The target is a PDEase domain-containing protein from Bilateria.

Target sequence: MRTQFRTLRQAIIDMVLATEMTRHFEHVNKFANSINKPMAAIEESSSNSEGSDSEGQASIRNSPENRLLIKRMMIKCADVANPCRPLELCIEWAGRISEEYFAQTDEEKRQGLPVVMPVFDRNTCSIPKSQISFIDYFITDMFDAWDAFASLPGLMEHLSENYKYWKGLDDMKCKSLRPPPPP

Starting minibinder sequence: SEEDERELRKLYTEPFPTYREARKMSEEEVEKKIRKYERLARNAKDPKHRGLAKLYAKDYRKYKNSPAYQLQ

Predicted starting complex, target first:
Amino acid sequence: MRTQFRTLRQAIIDMVLATEMTRHFEHVNKFANSINKPMAAIEESSSNSEGSDSEGQASIRNSPENRLLIKRMMIKCADVANPCRPLELCIEWAGRISEEYFAQTDEEKRQGLPVVMPVFDRNTCSIPKSQISFIDYFITDMFDAWDAFASLPGLMEHLSENYKYWKGLDDMKCKSLRPPPPP
Amino acid sequence: SEEDERELRKLYTEPFPTYREARKMSEEEVEKKIRKYERLARNAKDPKHRGLAKLYAKDYRKYKNSPAYQLQ
Repeated sequence: MRTQFRTLRQAIIDMVLATEMTRHFEHVNKFANSINKPMAAIEESSSNSEGSDSEGQASIRNSPENRLLIKRMMIKCADVANPCRPLELCIEWAGRISEEYFAQTDEEKRQGLPVVMPVFDRNTCSIPKSQISFIDYFITDMFDAWDAFASLPGLMEHLSENYKYWKGLDDMKCKSLRPPPPP
Repeated sequence: SEEDERELRKLYTEPFPTYREARKMSEEEVEKKIRKYERLARNAKDPKHRGLAKLYAKDYRKYKNSPAYQLQ
């Protein structure tokens, strides 16, 4: 009886999280289809023109609907830009966020409450694997679409460097923010 | 060719390339996509079709060459 109720509650929570990821991808896809696709088509038509900012490209950027999509994408990217920051800042923020979630899980266990995010268990969580998953499933497509529009190569370079860092830790089976000191 | 023009018209309705989908594909499958869209771009008569094909090829090539794809 209690086990079935907790199982049903868990299934409902999982469905809400899947819905939020779906809405995320829908927003990214709408940005790409409404802005990046038309921009590429028009850019090619203007390939021999002086300058890169044709009247058609400006029309796409300035439509009321597209201005809203651009503002929304800017806000979404700003909210989760930590994986695209220089490595030391990326590591610092990963540590702060992980500790916050570990403390939440610790408190949920202490009070006998359902654990909302079981992956964020202080004793078992791999921070590198969590960062890799976040980049693979949430960050990469959003920042790729934004970079295609805004041409911000510093962000994508940092993202690439940070991914390599986390992957290196995961390859050596390190679950922490930094490798163990050499013996 | 007539086949190429049919493929180019599909780009208006074809899903935009994403890393999320590309990571499910083998390297060989991604290379096949790149070669396809690069060929379509070379052969396109309509500049808008050429721009779309170039975008699709560019995105698949970017995903294939990304550290995330190479290291998974």

All structures and outcomes here are computed predictions about the interface, not laboratory measurements.

The first variant, P67I, replaces a proline in binder helix 5 that rests against target Ser160 and Lys164. It ranks far worse than the starting design, which remains the reference. No reliable binding pose is obtained, so the cause is uncertain, but the branched isoleucine may fit poorly where the compact, rigid proline ring sits.

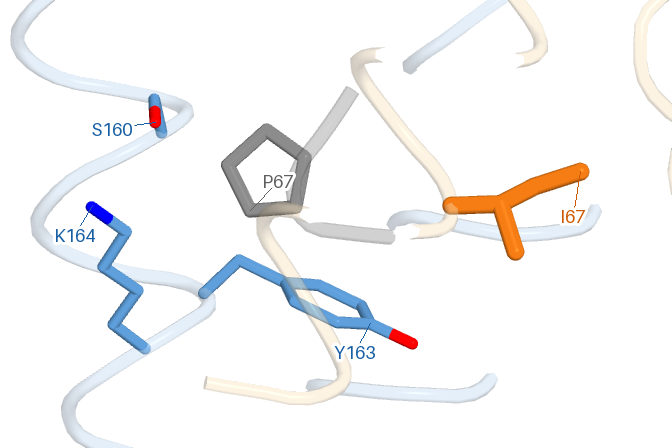
P67I is overlaid on the reference pose, with the old side chain in gray, the new one in orange and target Ser160, Tyr163 and Lys164 in blue. Only one of the repeated predictions is pictured each time, with dashes for its possible hydrogen bonds; the description keeps to bonds found in a majority of the models.

G51A adds a methyl group to a helix 4 glycine that only grazes target Ala40, Ala41 and Glu44. Predicted affinity decreases. The variant cannot be placed with confidence; possibly the two helices approach too closely here to admit a side chain.

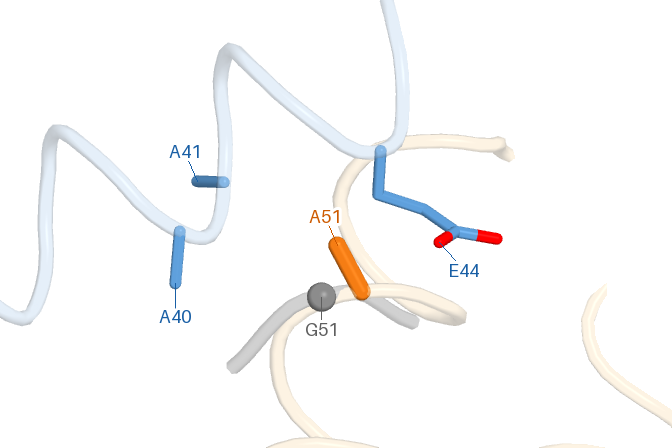
G51A is shown beside target Ala40, Ala41 and Glu44.

In K54R, arginine replaces a helix 4 lysine that forms a salt bridge with target Glu44. The ranking is essentially unchanged. Arg54 keeps the bridge, although binder Arg50 loses its packing against the same glutamate, and either positive side chain appears to serve.

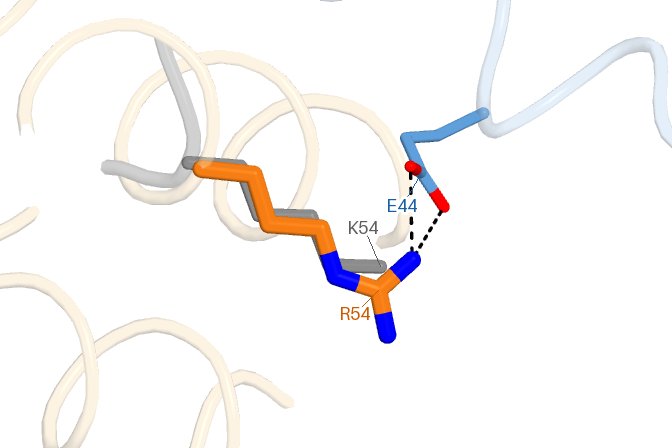
K54R is shown with target Glu44.

R20H alters a helix 2 arginine that lies against target Phe25 and makes a backbone hydrogen bond with target Asp141. The predicted effect is neutral. His20 retains both interactions and also touches target Tyr137, suggesting that packing and backbone placement matter more here than a full positive charge.

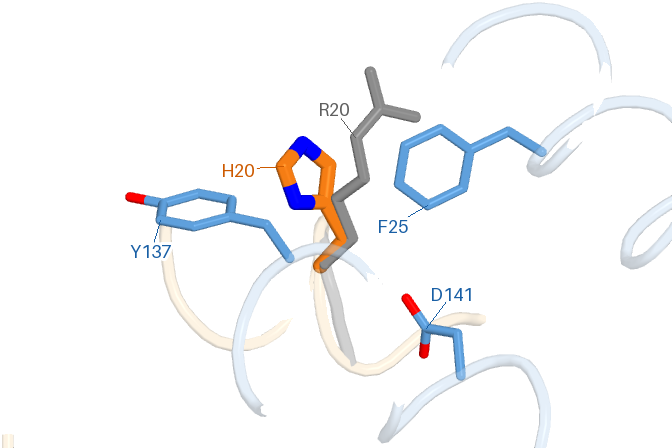
R20H is shown among target Phe25, Tyr137 and Asp141.

L52E/A68H changes Leu52 in helix 4, which contacts target Lys37 and Ala41, and Ala68 in helix 5, which contacts target Tyr163. The pair is predicted to impair binding severely. No dependable pose emerges. A carboxylate at a packing position or a poorly fitting histidine ring could be responsible, and the two cannot be separated.

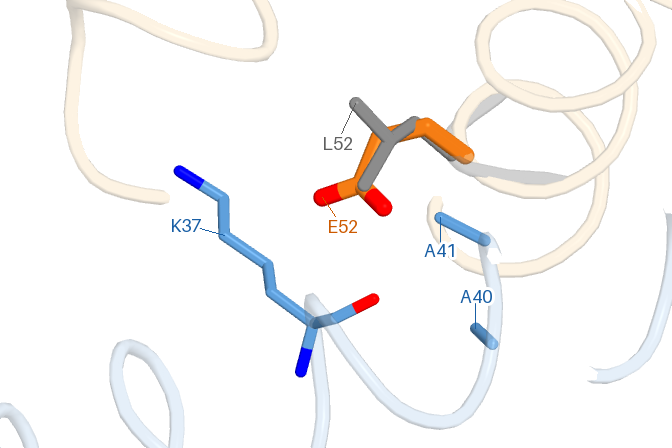
L52E is overlaid on the reference pose near target Lys37, Ala40 and Ala41.

R23L/R50P replaces two binder arginines. Arg23 in helix 2 forms a salt bridge with target Asp136 and a hydrogen bond with target Tyr137, while Arg50 in helix 4 pairs with target Glu44. Predicted affinity decreases sharply, and the bound arrangement is uncertain. Neither new residue can form a salt bridge, and proline may also distort the helix, so either mutation could contribute.

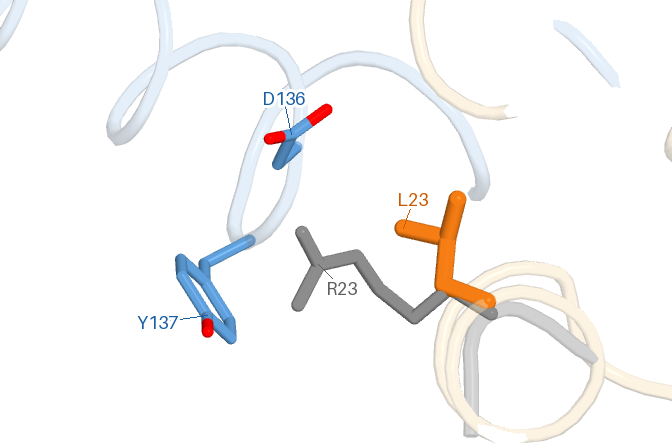
R23L is overlaid on the reference pose beside target Asp136 and Tyr137.

A68Q lengthens the helix 5 alanine that touches target Tyr163. This variant is predicted to bind far more tightly and becomes the reference. Gln68 keeps that contact, reaches target Ile135 and forms a hydrogen bond with target Thr140. Its methylene groups probably fill space that alanine leaves empty while carrying the amide to a polar partner.

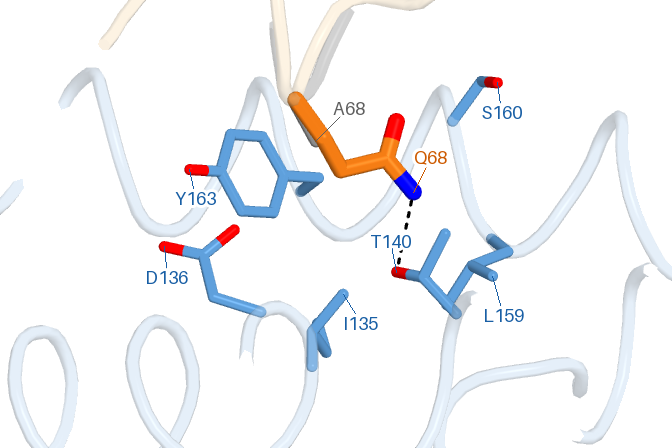
A68Q is shown with target residues including Ile135, Thr140 and Tyr163.

Y12E/D59Q changes Tyr12 in helix 1, which brushes target Lys37, and Asp59 in helix 4, which lies near the like-charged target Asp144. The predicted effect is positive, and both mutations are carried forward. Glu12 still makes little contact, whereas Gln59 forms a hydrogen bond with Asp144. Binder Phe16 gains contacts with target Asn33 and Asn36, and binder Lys62 a salt bridge with target Asp147. Relief of charge repulsion is a plausible explanation, although neither mutation is tested alone.

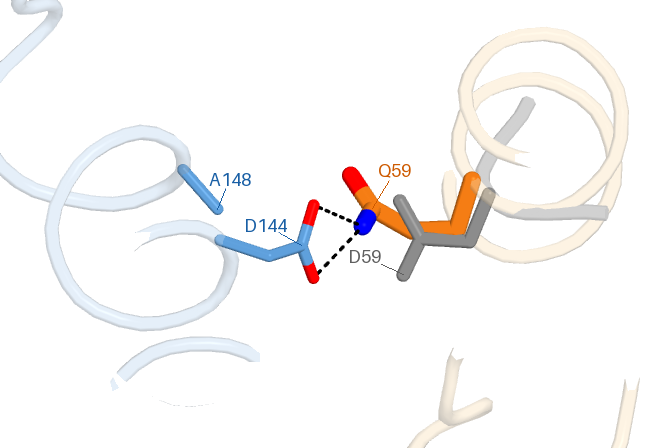
D59Q is shown with target Asp144 and Ala148.

P67L puts leucine in place of the helix 5 proline that contacts target Ser160 and Lys164. The predicted effect is strongly negative. Leu67 touches only Ser160, and binder Phe16, Tyr19 and Tyr63 each lose an interaction. Together with P67I, this suggests that the shape or backbone constraint of proline helps seat the binder in a way these larger aliphatic residues do not.

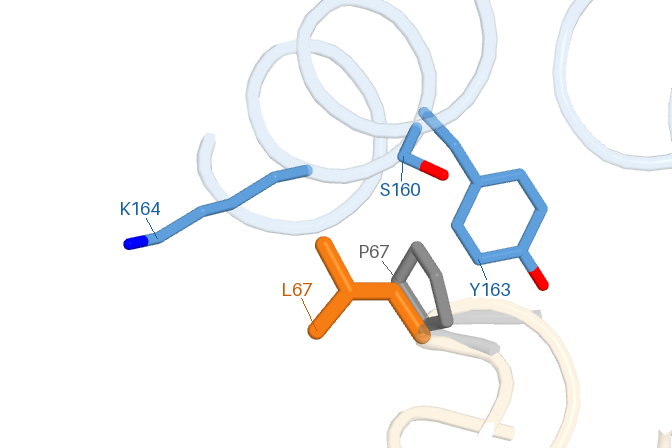
P67L is shown near target Ser160, Tyr163 and Lys164.

Y56W exchanges a helix 4 tyrosine that both lies against target Lys37 and forms a hydrogen bond with it. Predicted affinity is about the same, and the reference is kept. Trp56 preserves the packing without the hydrogen bond. Binder Glu12 gains a backbone hydrogen bond with Lys37 as binder Leu55 loses contact with it, so the changes may offset one another.

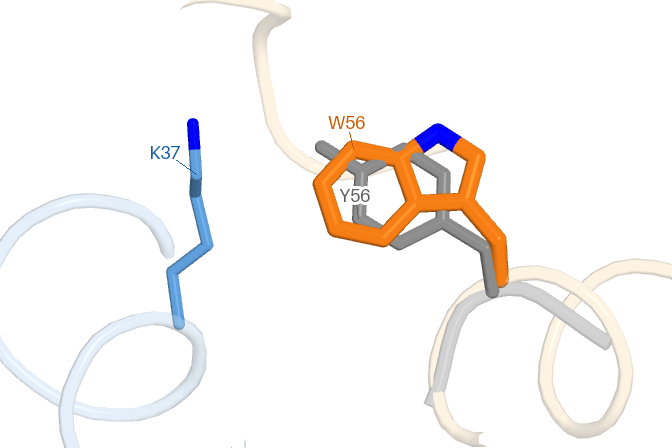
Y56W is shown beside target Lys37.

In L52Y, an aromatic ring replaces the helix 4 leucine lying across target Lys37 and Ala41. The variant ranks level with the reference. Tyr52 covers the same residues, which probably explains the tolerance, although binder Phe16 loses its interactions with target Asn33 and Asn36.

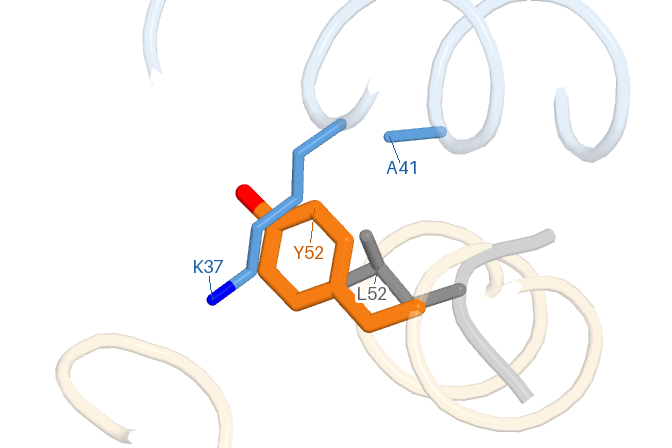
L52Y is shown with target Lys37 and Ala41.

Q59R introduces a positive charge at the helix 4 glutamine that is hydrogen-bonded to target Asp144. No appreciable change in binding is predicted, and glutamine stays. Arg59 forms a salt bridge with Asp144, while binder Lys62 no longer packs against that residue. Pairing charges here seems to offer little beyond a neutral hydrogen bond.

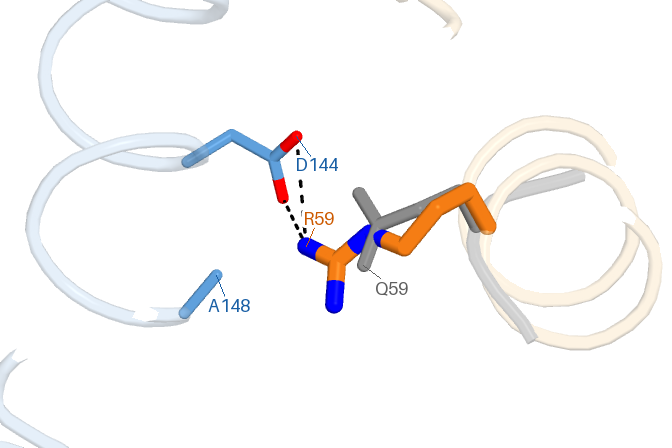
Q59R is shown near target Asp144 and Ala148.

T18N/Q68N alters loop residue Thr18, which contacts target Asp141, and shortens Gln68, which engages target Ile135, Thr140 and Tyr163. The variant is predicted to bind more weakly. Asn18 scarcely reaches Asp141, and Asn68 keeps Thr140 and Tyr163 but loses Ile135. Binder Lys62 and Tyr63 also lose their packing against target Asp144. The shorter reach at position 68 may matter, but T18N could share the responsibility.

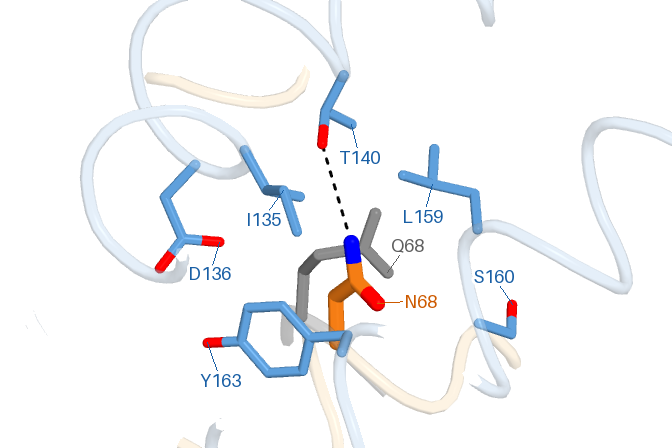
Q68N is shown with target residues including Ile135, Thr140 and Tyr163.

F16V replaces a loop phenylalanine that rests on target Ala32 and Asn36 and makes a backbone hydrogen bond with target Asn33. Predicted affinity increases, making this variant the reference. Val16 keeps the hydrogen bond and nestles against target Ala32, Asn33 and Lys37. Binder Glu12 gains a backbone hydrogen bond with Lys37, although binder Thr18, Pro47 and Tyr56 lose some packing. The smaller, branched side chain may let the loop settle more snugly on the target helix.

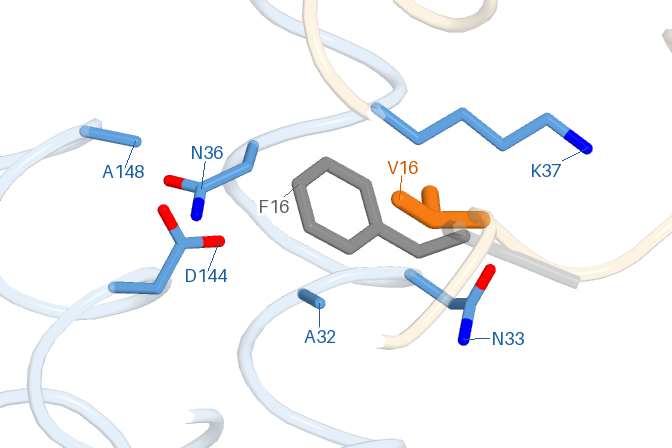
F16V is shown with target residues including Ala32, Asn33, Asn36 and Lys37.

L55W enlarges a helix 4 leucine that contacts target Lys37 and Ala40. The ranking hardly moves, and leucine is retained. Trp55 additionally reaches target Asn36, but the hydrogen bonds from binder Val16 to target Asn33 and from binder Gln59 to target Asp144 disappear. These losses may cancel the benefit of extra packing.

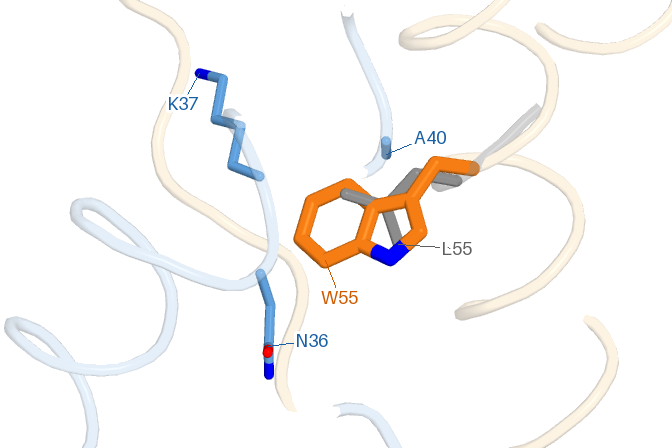
L55W is shown among target Asn36, Lys37 and Ala40.

L52A trims the helix 4 leucine that covers target Lys37 and Ala41. Predicted affinity holds steady, and the reference stands. Ala52 makes only glancing contact with Lys37, while binder Tyr56 and Pro47 regain packing against target Lys37 and Ser45, respectively. The leucine contacts thus appear dispensable, perhaps because neighbors compensate.

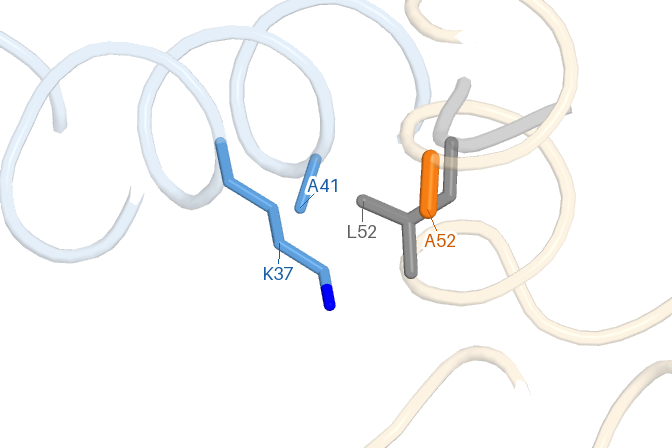
L52A is shown beside target Lys37 and Ala41.

L52Y, now in the Val16 background, again replaces the leucine touching target Lys37 and Ala41. Its predicted effect is negligible. Tyr52 keeps both contacts amid small gains and losses elsewhere, supporting the view that side-chain size matters little at this position.

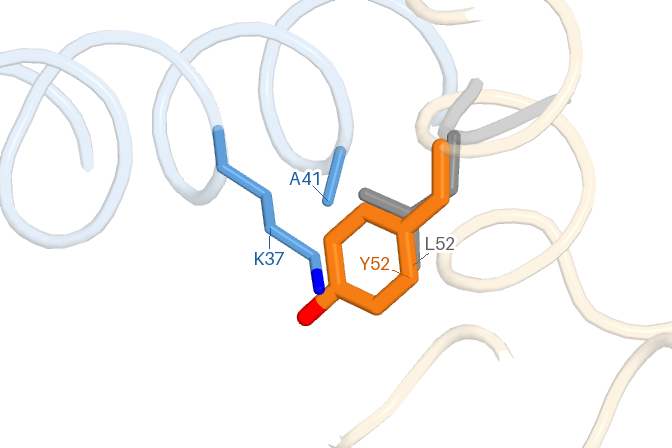
L52Y is shown near target Lys37 and Ala41.

K48Y/L55W places two aromatic residues on helix 4, where Lys48 contacts target Ala41 and Leu55 contacts target Lys37 and Ala40. The combination ranks worse than the reference. Tyr48 adds a contact with target Ile42 and Trp55 one with target Asn36, but binder Arg50 loses its salt bridge with target Glu44, and binder Val16 its hydrogen bond with target Asn33. Because L55W alone is neutral, the penalty probably comes from K48Y or from the pairing, possibly through the broken salt bridge.

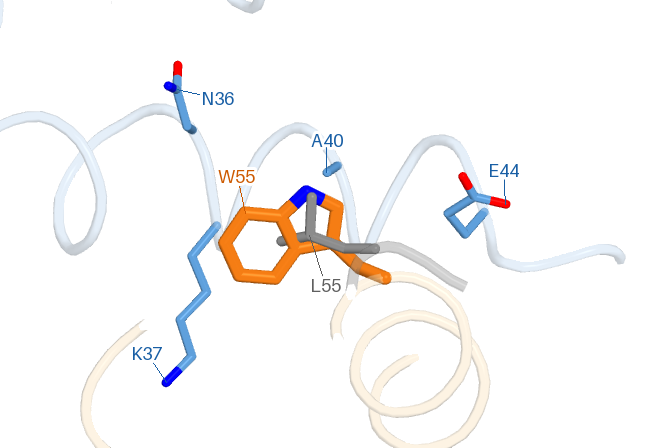
L55W is shown with target Asn36, Lys37, Ala40 and Glu44.

The best design overall carries Y12E/F16V/D59Q/A68Q. It ranks far better than the starting design, and its interface is predicted with confidence.

Final minibinder sequence: SEEDERELRKLETEPVPTYREARKMSEEEVEKKIRKYERLARNAKDPKHRGLAKLYAKQYRKYKNSPQYQLQ

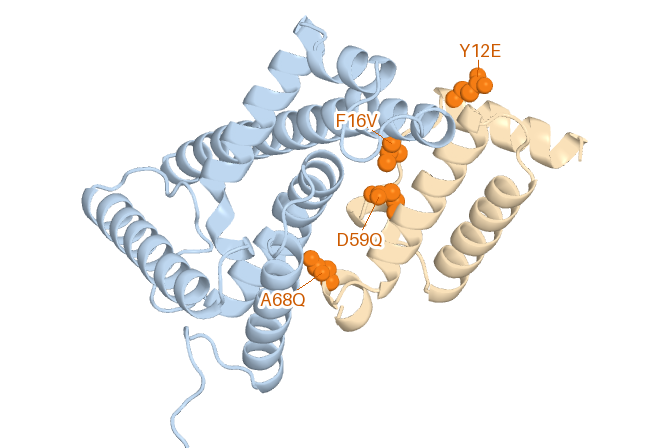
The final complex is shown with the target in pale blue, the binder in pale orange and the side chains that differ from the start as orange spheres.

The predictions favor a binder that combines close packing with polar partners for the target's acidic residues. In binder helix 5, they favor proline at position 67, against target Ser160 and Lys164, and glutamine at 68, long enough to reach target Ile135 while bonding to Thr140. At loop position 16, compact valine is preferred to phenylalanine, beside the backbone hydrogen bonds that binder residues 11, 12 and 14 make with target Lys37. Position 59, facing target Asp144, is served about equally by glutamine and arginine, both hydrogen-bond donors. The best-ranked design also pairs binder Arg23 with target Asp136, and binder Arg50 and Lys54 with target Glu44, while binder Tyr19 and Leu71 supply packing that no variant tests.

Binder positions 20, 52, 54, 55 and 56 accept the single substitutions tried without predicted gain, so extra bulk there appears to offer little. The predictions disfavor isoleucine or leucine at 67 and even an alanine in place of Gly51. They also disfavor L52E/A68H, R23L/R50P, T18N/Q68N and K48Y/L55W, although the share of each mutation within these pairs remains unresolved.